The starting design was a 118-residue nanobody with no reliably predicted position on its target, a lipoprotein LPP20-like domain-containing protein from Rhodobacterales.

Target sequence: MTGIGFSQVAGQPGRTLNERRLMAMRAARLDAMRDLAEQVHGLRLDSRTTVRDAVAVNDQIAGAVSGSIRGARLVRITPKGEDSYEVELALDADAVGYIVKAARQR

Starting nanobody: QVQLQESGGGLVQAGGSLRLSCAASGSVSSISYSGWYRQAPGKEREFVAAIYRRGSLLYADSVKGRFTISRDNAKNTVYLQMNSLKPEDTAVYYCAVRVSSSDSKDYWGQGTQVTVSS

Modelled complex:
Amino acid sequence: MTGIGFSQVAGQPGRTLNERRLMAMRAARLDAMRDLAEQVHGLRLDSRTTVRDAVAVNDQIAGAVSGSIRGARLVRITPKGEDSYEVELALDADAVGYIVKAARQR
Amino acid sequence: QVQLQESGGGLVQAGGSLRLSCAASGSVSSISYSGWYRQAPGKEREFVAAIYRRGSLLYADSVKGRFTISRDNAKNTVYLQMNSLKPEDTAVYYCAVRVSSSDSKDYWGQGTQVTVSS
């Protein structure tokens, strides 16, 4: 499972170009984490329930999802145009399996 | 697998407009972003615009304010509206998508020629 995020340098805080570039890379990583979160919350537990439903009623599941996404592997950072960054993150099959298993348990 | 078909290229005078279309078929539900790239003769392929699964838009500085990317999810089609065209916009325009559930591969169309005469 991969998430992709983007940010532009021009919209970032910082007094120097290098500071704004670093902030853009962080923002792009956060955007990629949000993309992963949307995909993870959409994972089905059965024909009627998703991980989102489990997260809504169980803080331990919410913590497991959040922790797994924070630990997502960096696949690449790619400059786009003159002042934008793309970040790709991955959750492997074991991380996805852990989330689904945890969401099915009480 | 994703298959891409570009259309809408052609010859136009400077200051004119064109609208490119890119229709996607196959495994379209796993597309993480769609975008446009262009390549002029003797130059490297360059990024033009992208639209992401979460709806974020990104433009190259050279086209900001003149080009608009949009998406019709019901038709699995991405559009590039190109206004105020300049001779330096002359290139082959490629549609590209990334599939997040496969090998993280980019899929490319065959390209459509855009020629802007002075």
């Amino acid at each position: 499972m991969t998430g992709i995020g983007f940010s532009q340098v021009a919209g970032q805080p910082g007094r120097t170009l290098n500071e704004r570039r670093l902030m853009a890379m962080r923002a792009a990583r956060l955007d990629a984490m949000r993309d992963l979160a949307e995909q993870v919350h959409g994972l089905r537990l059965d024909s009627r329930t998703t991980v989102r439903d489990a997260v809504a009623v169980n803080d331990q599941i919410a913590g497991a999802v959040s922790g797994s996404i924070r630990g997502a592997r960096l696949v690449r950072i790619t400059p786009k145009g003159e002042d934008s960054y793309e970040v790709e993150l991955a959750l492997d099959a074991d991380a996805v399996g852990y989330i689904v298993k945890a969401a099915r348990q009480r | 697998q994703v298959q891409l078909q570009e259309s809408g290229g052609g010859l136009v005078q400077a200051g004119g407009s064109l609208r490119l279309s890119c229709a996607a078929s196959g495994s379209v539900s796993s597309i993480s972003y769609s975008g446009w790239y262009r390549q002029a003769p003797g130059k490297e392929r360059e990024f033009v615009a992208a639209i992401y699964r979460r709806g974020s838009l990104l433009y190259a500085d050279s086209v900001k304010g003149r080009f608009t990317i949009s998406r019709d999810n019901a038709k699995n089609t991405v559009y590039l509206q190109m206004n105020s065209l300049k001779p330096e916009d002359t290139a082959v325009y490629y549609c590209a998508v990334r599939v997040s559930s496969s090998d993280s591969k980019d899929y490319w169309g065959q390209g459509t020629q855009v020629t802007v005469s002075s």

All structures were computed, as was every verdict on binding; nothing was measured. Residues are numbered sequentially along each chain, not by an antibody scheme. Each round compared a mutated nanobody with the incumbent, the best design so far.

## Round 1: Ser100

Serine 100, in the binding loop CDR3, had no established contacts and was changed to threonine. Upon this mutation, the complex was predicted to form less readily. The added methyl group left the binder's position unresolved.

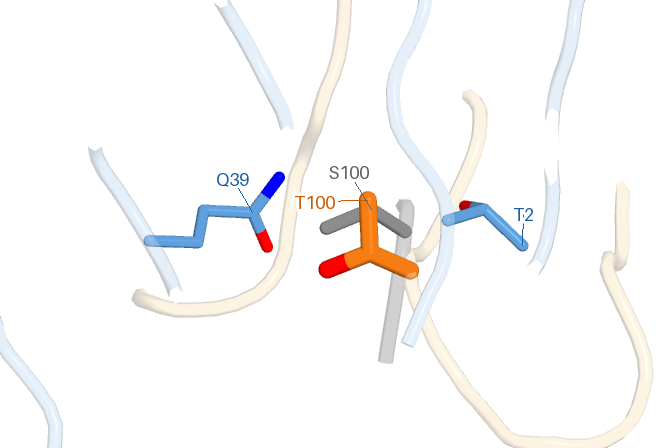
Serine 100 to threonine near target Thr2 and Gln39, with the old side chain gray, the new one orange and target residues blue. These views use one predicted model apiece and draw its polar contacts as dashes; the description keeps to bonds found in a majority of the models.

## Round 2: Ser32

Serine 32 to threonine made the same substitution in CDR1. With it, engagement of the target was expected to be impaired. Neither version docked convincingly, so no contact explained the loss.

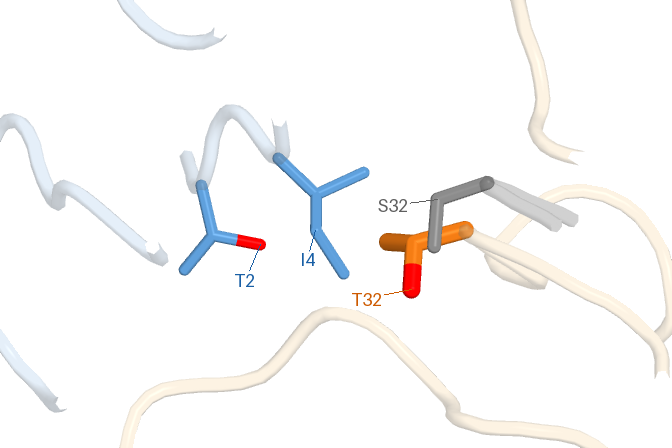
Serine 32 to threonine, with target Thr2 and Ile4.

## Round 3: Arg53

Arginine 53 to histidine replaced a long, positive CDR2 side chain with a mostly neutral ring. This was a predicted loss for binding, and the placement stayed uncertain.

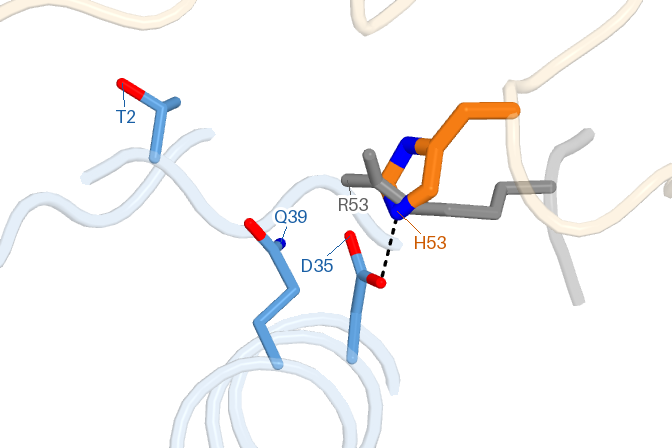
Arginine 53 to histidine, with target Thr2, Asp35 and Gln39.

## Round 4: Tyr33

Tyrosine 33 to histidine put a smaller, more polar ring in CDR1. The variant was modelled to bind worse, again without a dependable interface to interpret.

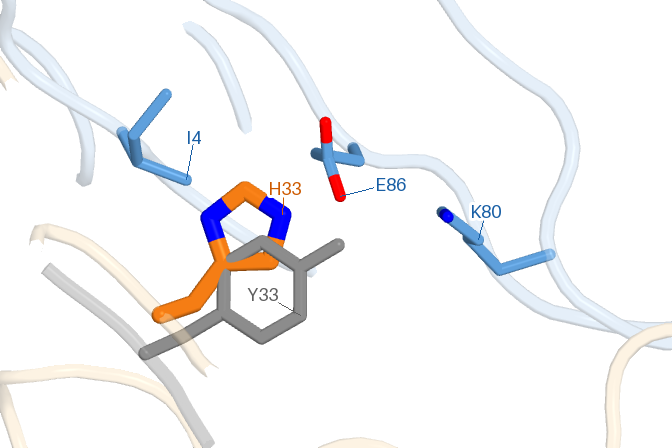
Tyrosine 33 to histidine, with target Ile4, Lys80 and Glu86.

## Round 5: Arg98

Arginine 98 to tyrosine traded a CDR3 charge for an aromatic ring. Relative to the incumbent, it weakened the predicted association, and the binder remained unplaced.

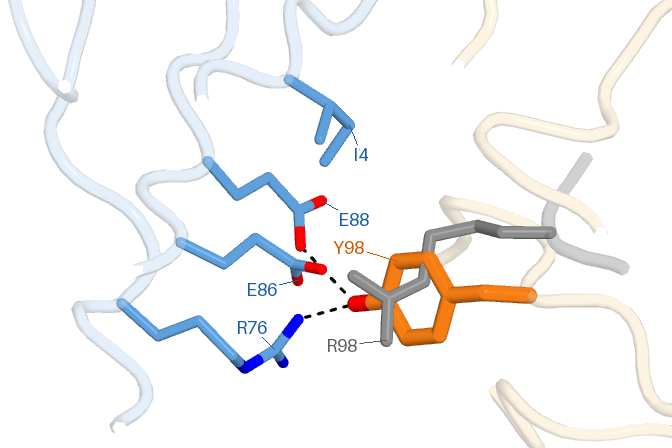
Arginine 98 to tyrosine, with target Ile4, Arg76, Glu86 and Glu88.

## Round 6: Arg53 and Arg54

Arginine 53 to serine and arginine 54 to histidine removed neighbouring charges from CDR2. The modelled complex formed less readily. No clear arrangement emerged, and neither mutation could be blamed individually.

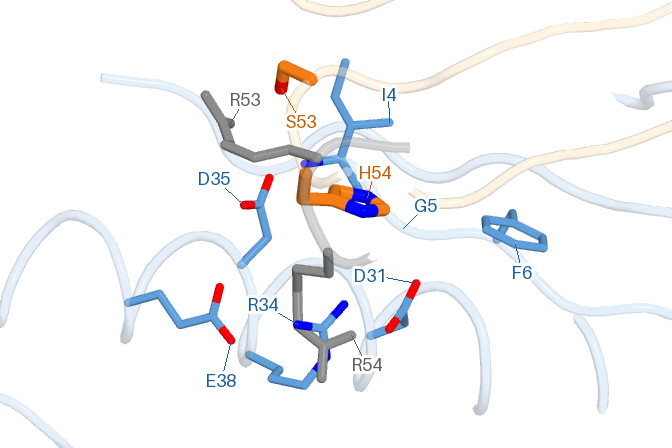
Arginine 53 to serine and arginine 54 to histidine, with target residues including Asp31, Arg34, Asp35 and Glu38.

## Round 7: Ser32 and Arg98

Serine 32 to asparagine and arginine 98 to asparagine placed neutral amides in CDR1 and CDR3. Predicted engagement was impaired, with no trustworthy contacts to show why.

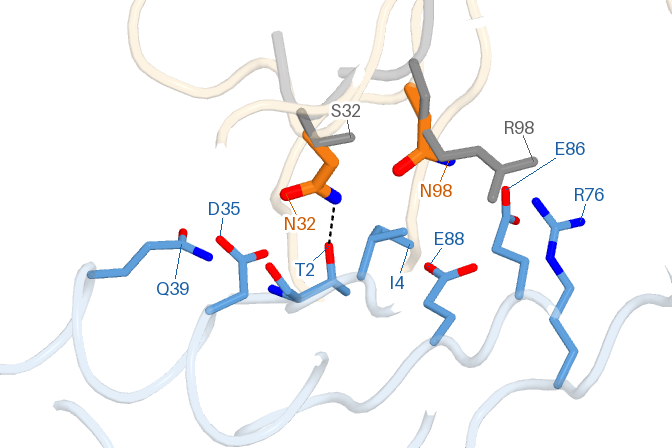
Serine 32 and arginine 98 to asparagine, with target residues including Ile4, Asp35, Glu86 and Glu88.

## Round 8: Arg53

Arginine 53 to proline removed a charge and constrained the CDR2 backbone. Computationally, this was roughly a non-event for binding. The docking stayed ambiguous, and the starting design remained the incumbent.

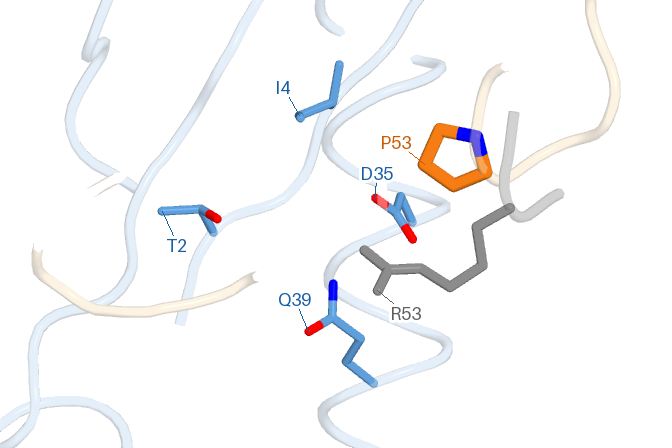
Arginine 53 to proline, with target Thr2, Ile4, Asp35 and Gln39.

## Round 9: Leu58

Leucine 58 to alanine trimmed a CDR2 side chain with no known partner to a methyl group. The variant was predicted to bind far better and became the incumbent. The nanobody now had a well-defined position, with Ala58 against Phe6 on a target strand. Leucine had probably been too bulky to let the surfaces meet.

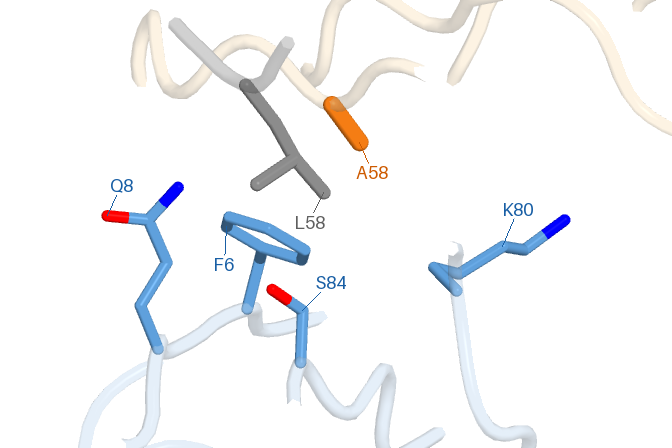
Leucine 58 to alanine, with target Phe6, Gln8, Lys80 and Ser84.

## Round 10: Ser32

Serine 32, which rested on target Ile4, was changed to aspartate. Relative to the new incumbent, this weakened the computed association. Asp32 kept that packing and hydrogen-bonded to target Thr2, but lay near the target's negative Asp35, while binder Arg98 lost its salt bridge to target Glu86. Repulsion and the broken bridge plausibly outweighed the new bond.

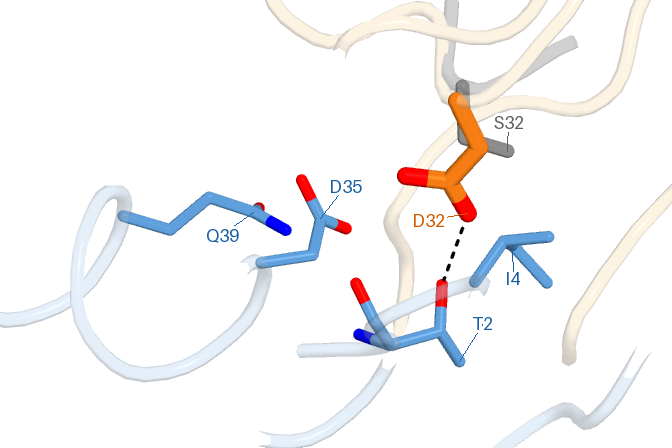
Serine 32 to aspartate, with target Thr2, Ile4, Asp35 and Gln39.

## Round 11: Arg54

Arginine 54 was changed to lysine. The arginine had formed salt bridges to Asp31 and Glu38 on the target's helix and lain against its Asp35 and like-charged Arg34. Upon mutation, the complex was predicted to form far less readily, and the binder lost its defined position. Charge alone seemed insufficient: arginine's broad guanidinium group can probably span these carboxylates better than lysine's amine.

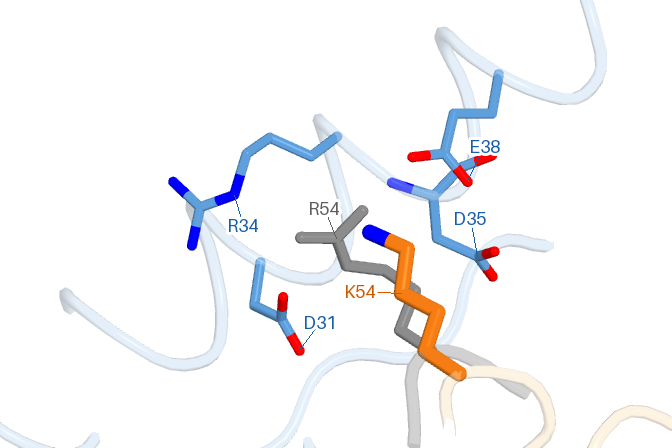
Arginine 54 to lysine, with target Asp31, Arg34, Asp35 and Glu38.

## Round 12: Ser32 and Ser100

Serine 32 to glycine was paired with serine 100 to threonine. Ser32 had leaned on target Ile4, and Ser100 had hydrogen-bonded to target Gln39. Expected engagement was enhanced, and both mutations entered the incumbent.

Gly32 only grazed Ile4. Thr100 kept the Gln39 bond, packed against target Thr2 and Ile4, and made a backbone-to-backbone hydrogen bond with Thr2. Binder Ser102 formed a similar bond with target Met1, and binder Arg98 settled onto Ile4. CDR3 apparently fitted the strand more closely, but the credit belonged to the pair, since threonine alone had been tested only before the binder was docked.

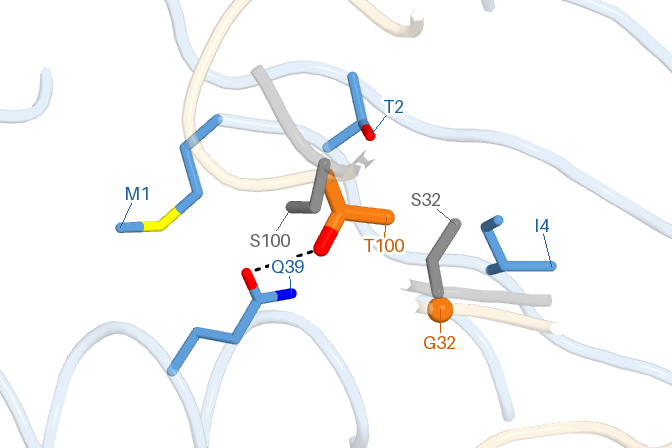
Serine 32 to glycine and serine 100 to threonine, with target Met1, Thr2, Ile4 and Gln39.

## Round 13: Gly32 and Thr100

Glycine 32 to tyrosine and threonine 100 to aspartate revisited the residues beside target Thr2, Ile4 and Gln39. Together they were a large predicted loss for binding.

Tyr32 lay against target Thr2, Ile4 and Glu88, hydrogen-bonding to the last. Asp100 touched Met1 and bonded to Thr2, but no longer to Gln39. Despite some new contacts elsewhere, binder Arg53, Arg54 and Arg98 lost their packing against target Gln39, Arg34 and Ile4, respectively. The added bulk, the charge or both may have shifted the loops.

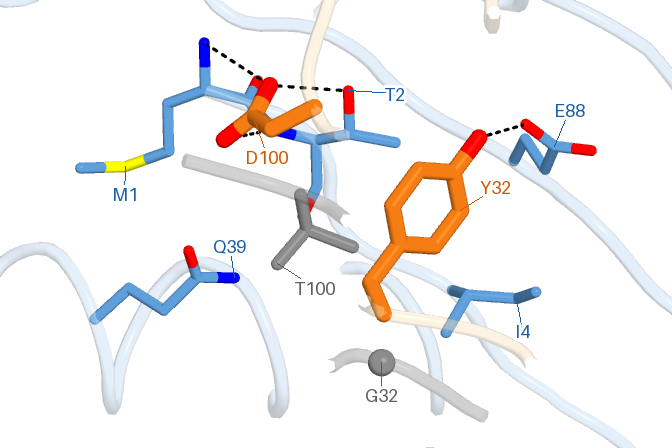
Glycine 32 to tyrosine and threonine 100 to aspartate, with target Met1, Thr2, Ile4, Gln39 and Glu88.

## Round 14: Ser104

Serine 104 in CDR3, hydrogen-bonded to target Glu88, was changed to histidine. The variant was modelled to bind worse. His104 lay against target Met1 and Thr2 instead, and the backbone bond from binder Ser102 to Met1 disappeared. The new packing apparently could not repay the lost bonds.

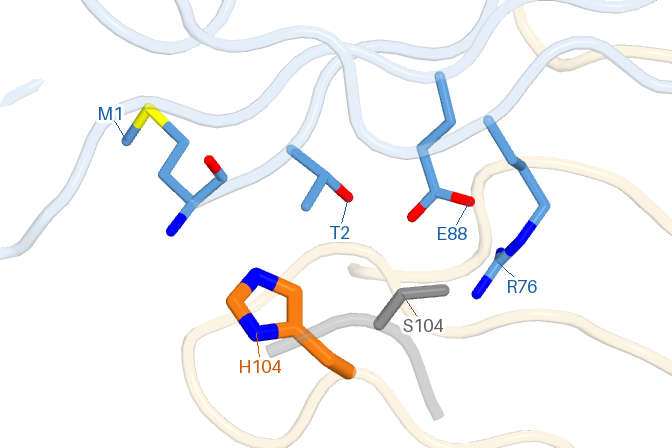
Serine 104 to histidine, with target Met1, Thr2, Arg76 and Glu88.

## Round 15: Ser104

Serine 104 to phenylalanine replaced the same hydroxyl, the partner of target Glu88, with a nonpolar ring. This weakened the predicted association. Phe104 found no lasting contact, and binder Ser102 again let go of target Met1. Both rings thus suggested that the position suited a small hydrogen-bond donor.

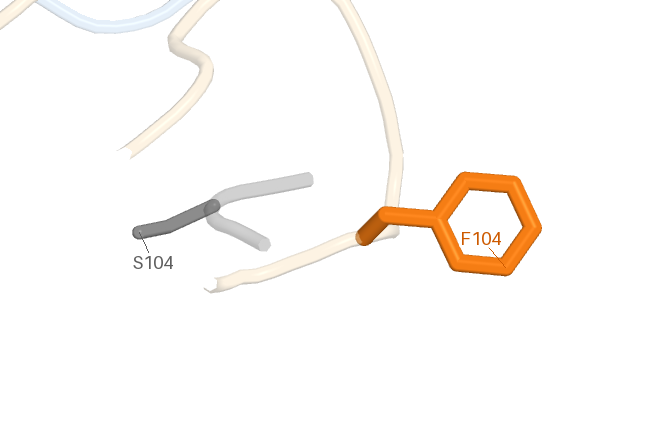
Serine 104 to phenylalanine, with the old binder laid onto the new pose and no target residue close enough to draw.

## Round 16: Tyr52

Tyrosine 52 in CDR2 was changed to histidine. The tyrosine had covered target Ile4, Phe6 and Glu86 and hydrogen-bonded to the glutamate. Upon mutation, the computed complex formed far less readily, and the docking became unreliable. Histidine was probably too short and polar to cover the hydrophobic patch while reaching Glu86.

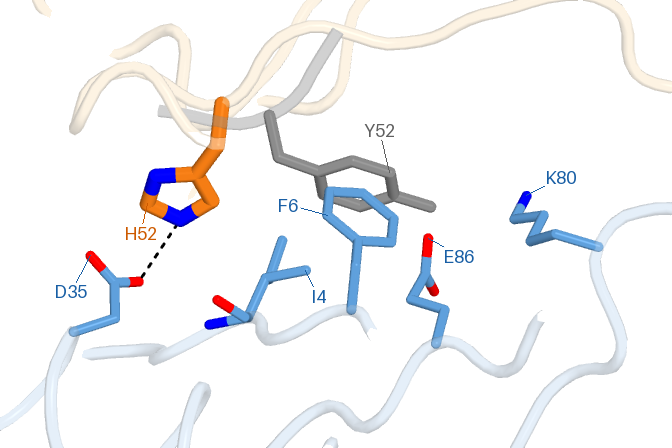
Tyrosine 52 to histidine, with target Ile4, Phe6, Asp35, Lys80 and Glu86.

## Round 17: Ser56

Serine 56, a CDR2 residue lying against target Phe6, was changed to valine. Predicted engagement was severely impaired. Val56 still touched Phe6, although binder Thr100 lost its bond to target Gln39. The branched side chain may have nudged the binder aside, but the contacts did not fully explain so large a loss.

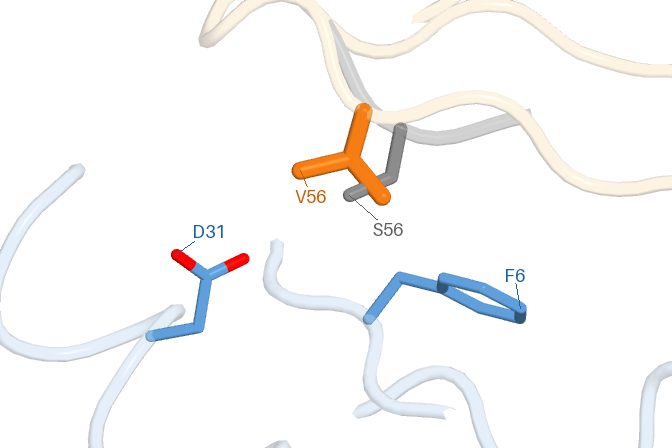
Serine 56 to valine, with target Phe6 and Asp31.

## Round 18: Tyr33

Tyrosine 33, which only brushed target Ile4 and Glu86, was changed to valine. This was a predicted gain for binding, and the variant became the incumbent. Val33 packed against Ile4. A compact hydrophobic group seemed to fit there better than tyrosine or the polar histidine tried on the undocked design.

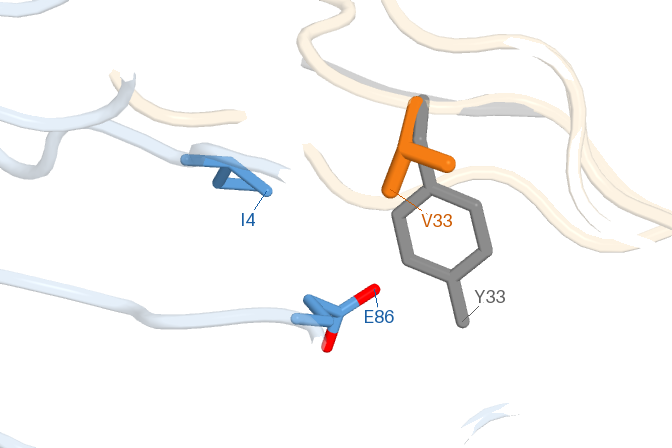
Tyrosine 33 to valine, with target Ile4 and Glu86.

## Round 19: Tyr52 and Arg54

Tyrosine 52 to arginine and arginine 54 to lysine altered the residue covering target Ile4, Phe6 and Glu86 and the one bridging target Asp31 and Glu38. The variant was predicted to bind far worse and had no dependable placement. Lys54 alone had already unsettled an earlier incumbent, so the effect of Arg52 could not be separated.

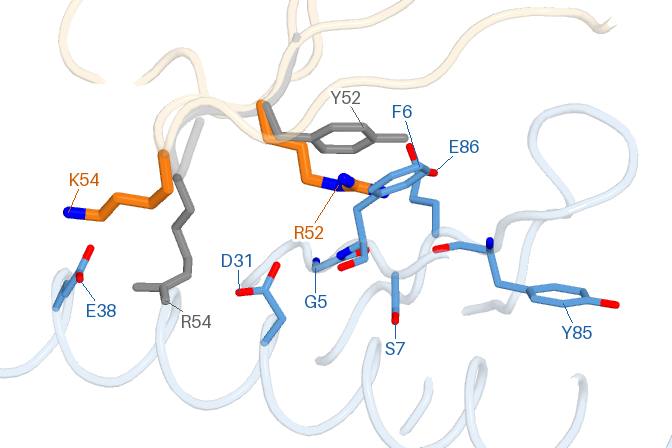
Tyrosine 52 to arginine and arginine 54 to lysine, laid onto the earlier design's pose, with target residues including Phe6, Asp31, Glu38 and Glu86.

## What the target favored

The best design came from round 18 and carried Gly32, Val33, Ala58 and Thr100. It had a confidently modelled interface and was predicted to bind far better than the start.

Final nanobody: QVQLQESGGGLVQAGGSLRLSCAASGSVSSIGVSGWYRQAPGKEREFVAAIYRRGSLAYADSVKGRFTISRDNAKNTVYLQMNSLKPEDTAVYYCAVRVTSSDSKDYWGQGTQVTVSS

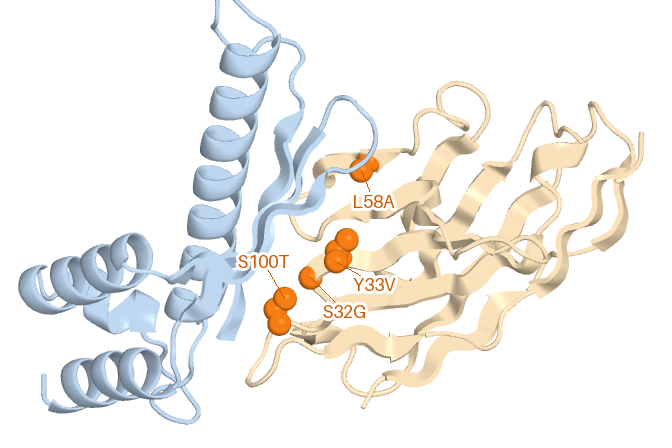
The whole final complex, with the target pale blue, the binder pale orange and side chains that differ from the start as orange spheres.

The predictions favored close packing over the target's Ile4 and Phe6. On the binder, that meant tyrosine at 52, a compact hydrophobic residue at 33, and small residues at 56 and 58. Glycine 32 with threonine 100 suited the adjoining stretch, where Thr100 and, in the final model, Ser101 bonded to the backbone of target Thr2 and Met1.

The surrounding acidic residues were met by arginines and hydroxyls. Binder Arg54 paired with target Asp31 and Glu38, Arg53 with Asp35, and Arg98 with Glu86 and Glu88, while binder Ser104 also bonded to Glu88. The framework's Tyr37, Phe47 and Asp61 contacted the target loop from Lys80 to Glu82 but were never varied.

The predictions argued against extra bulk at binder positions 56, 58 and 104, negative charge at 32, and even conservative-looking replacements of Tyr52 or Arg54.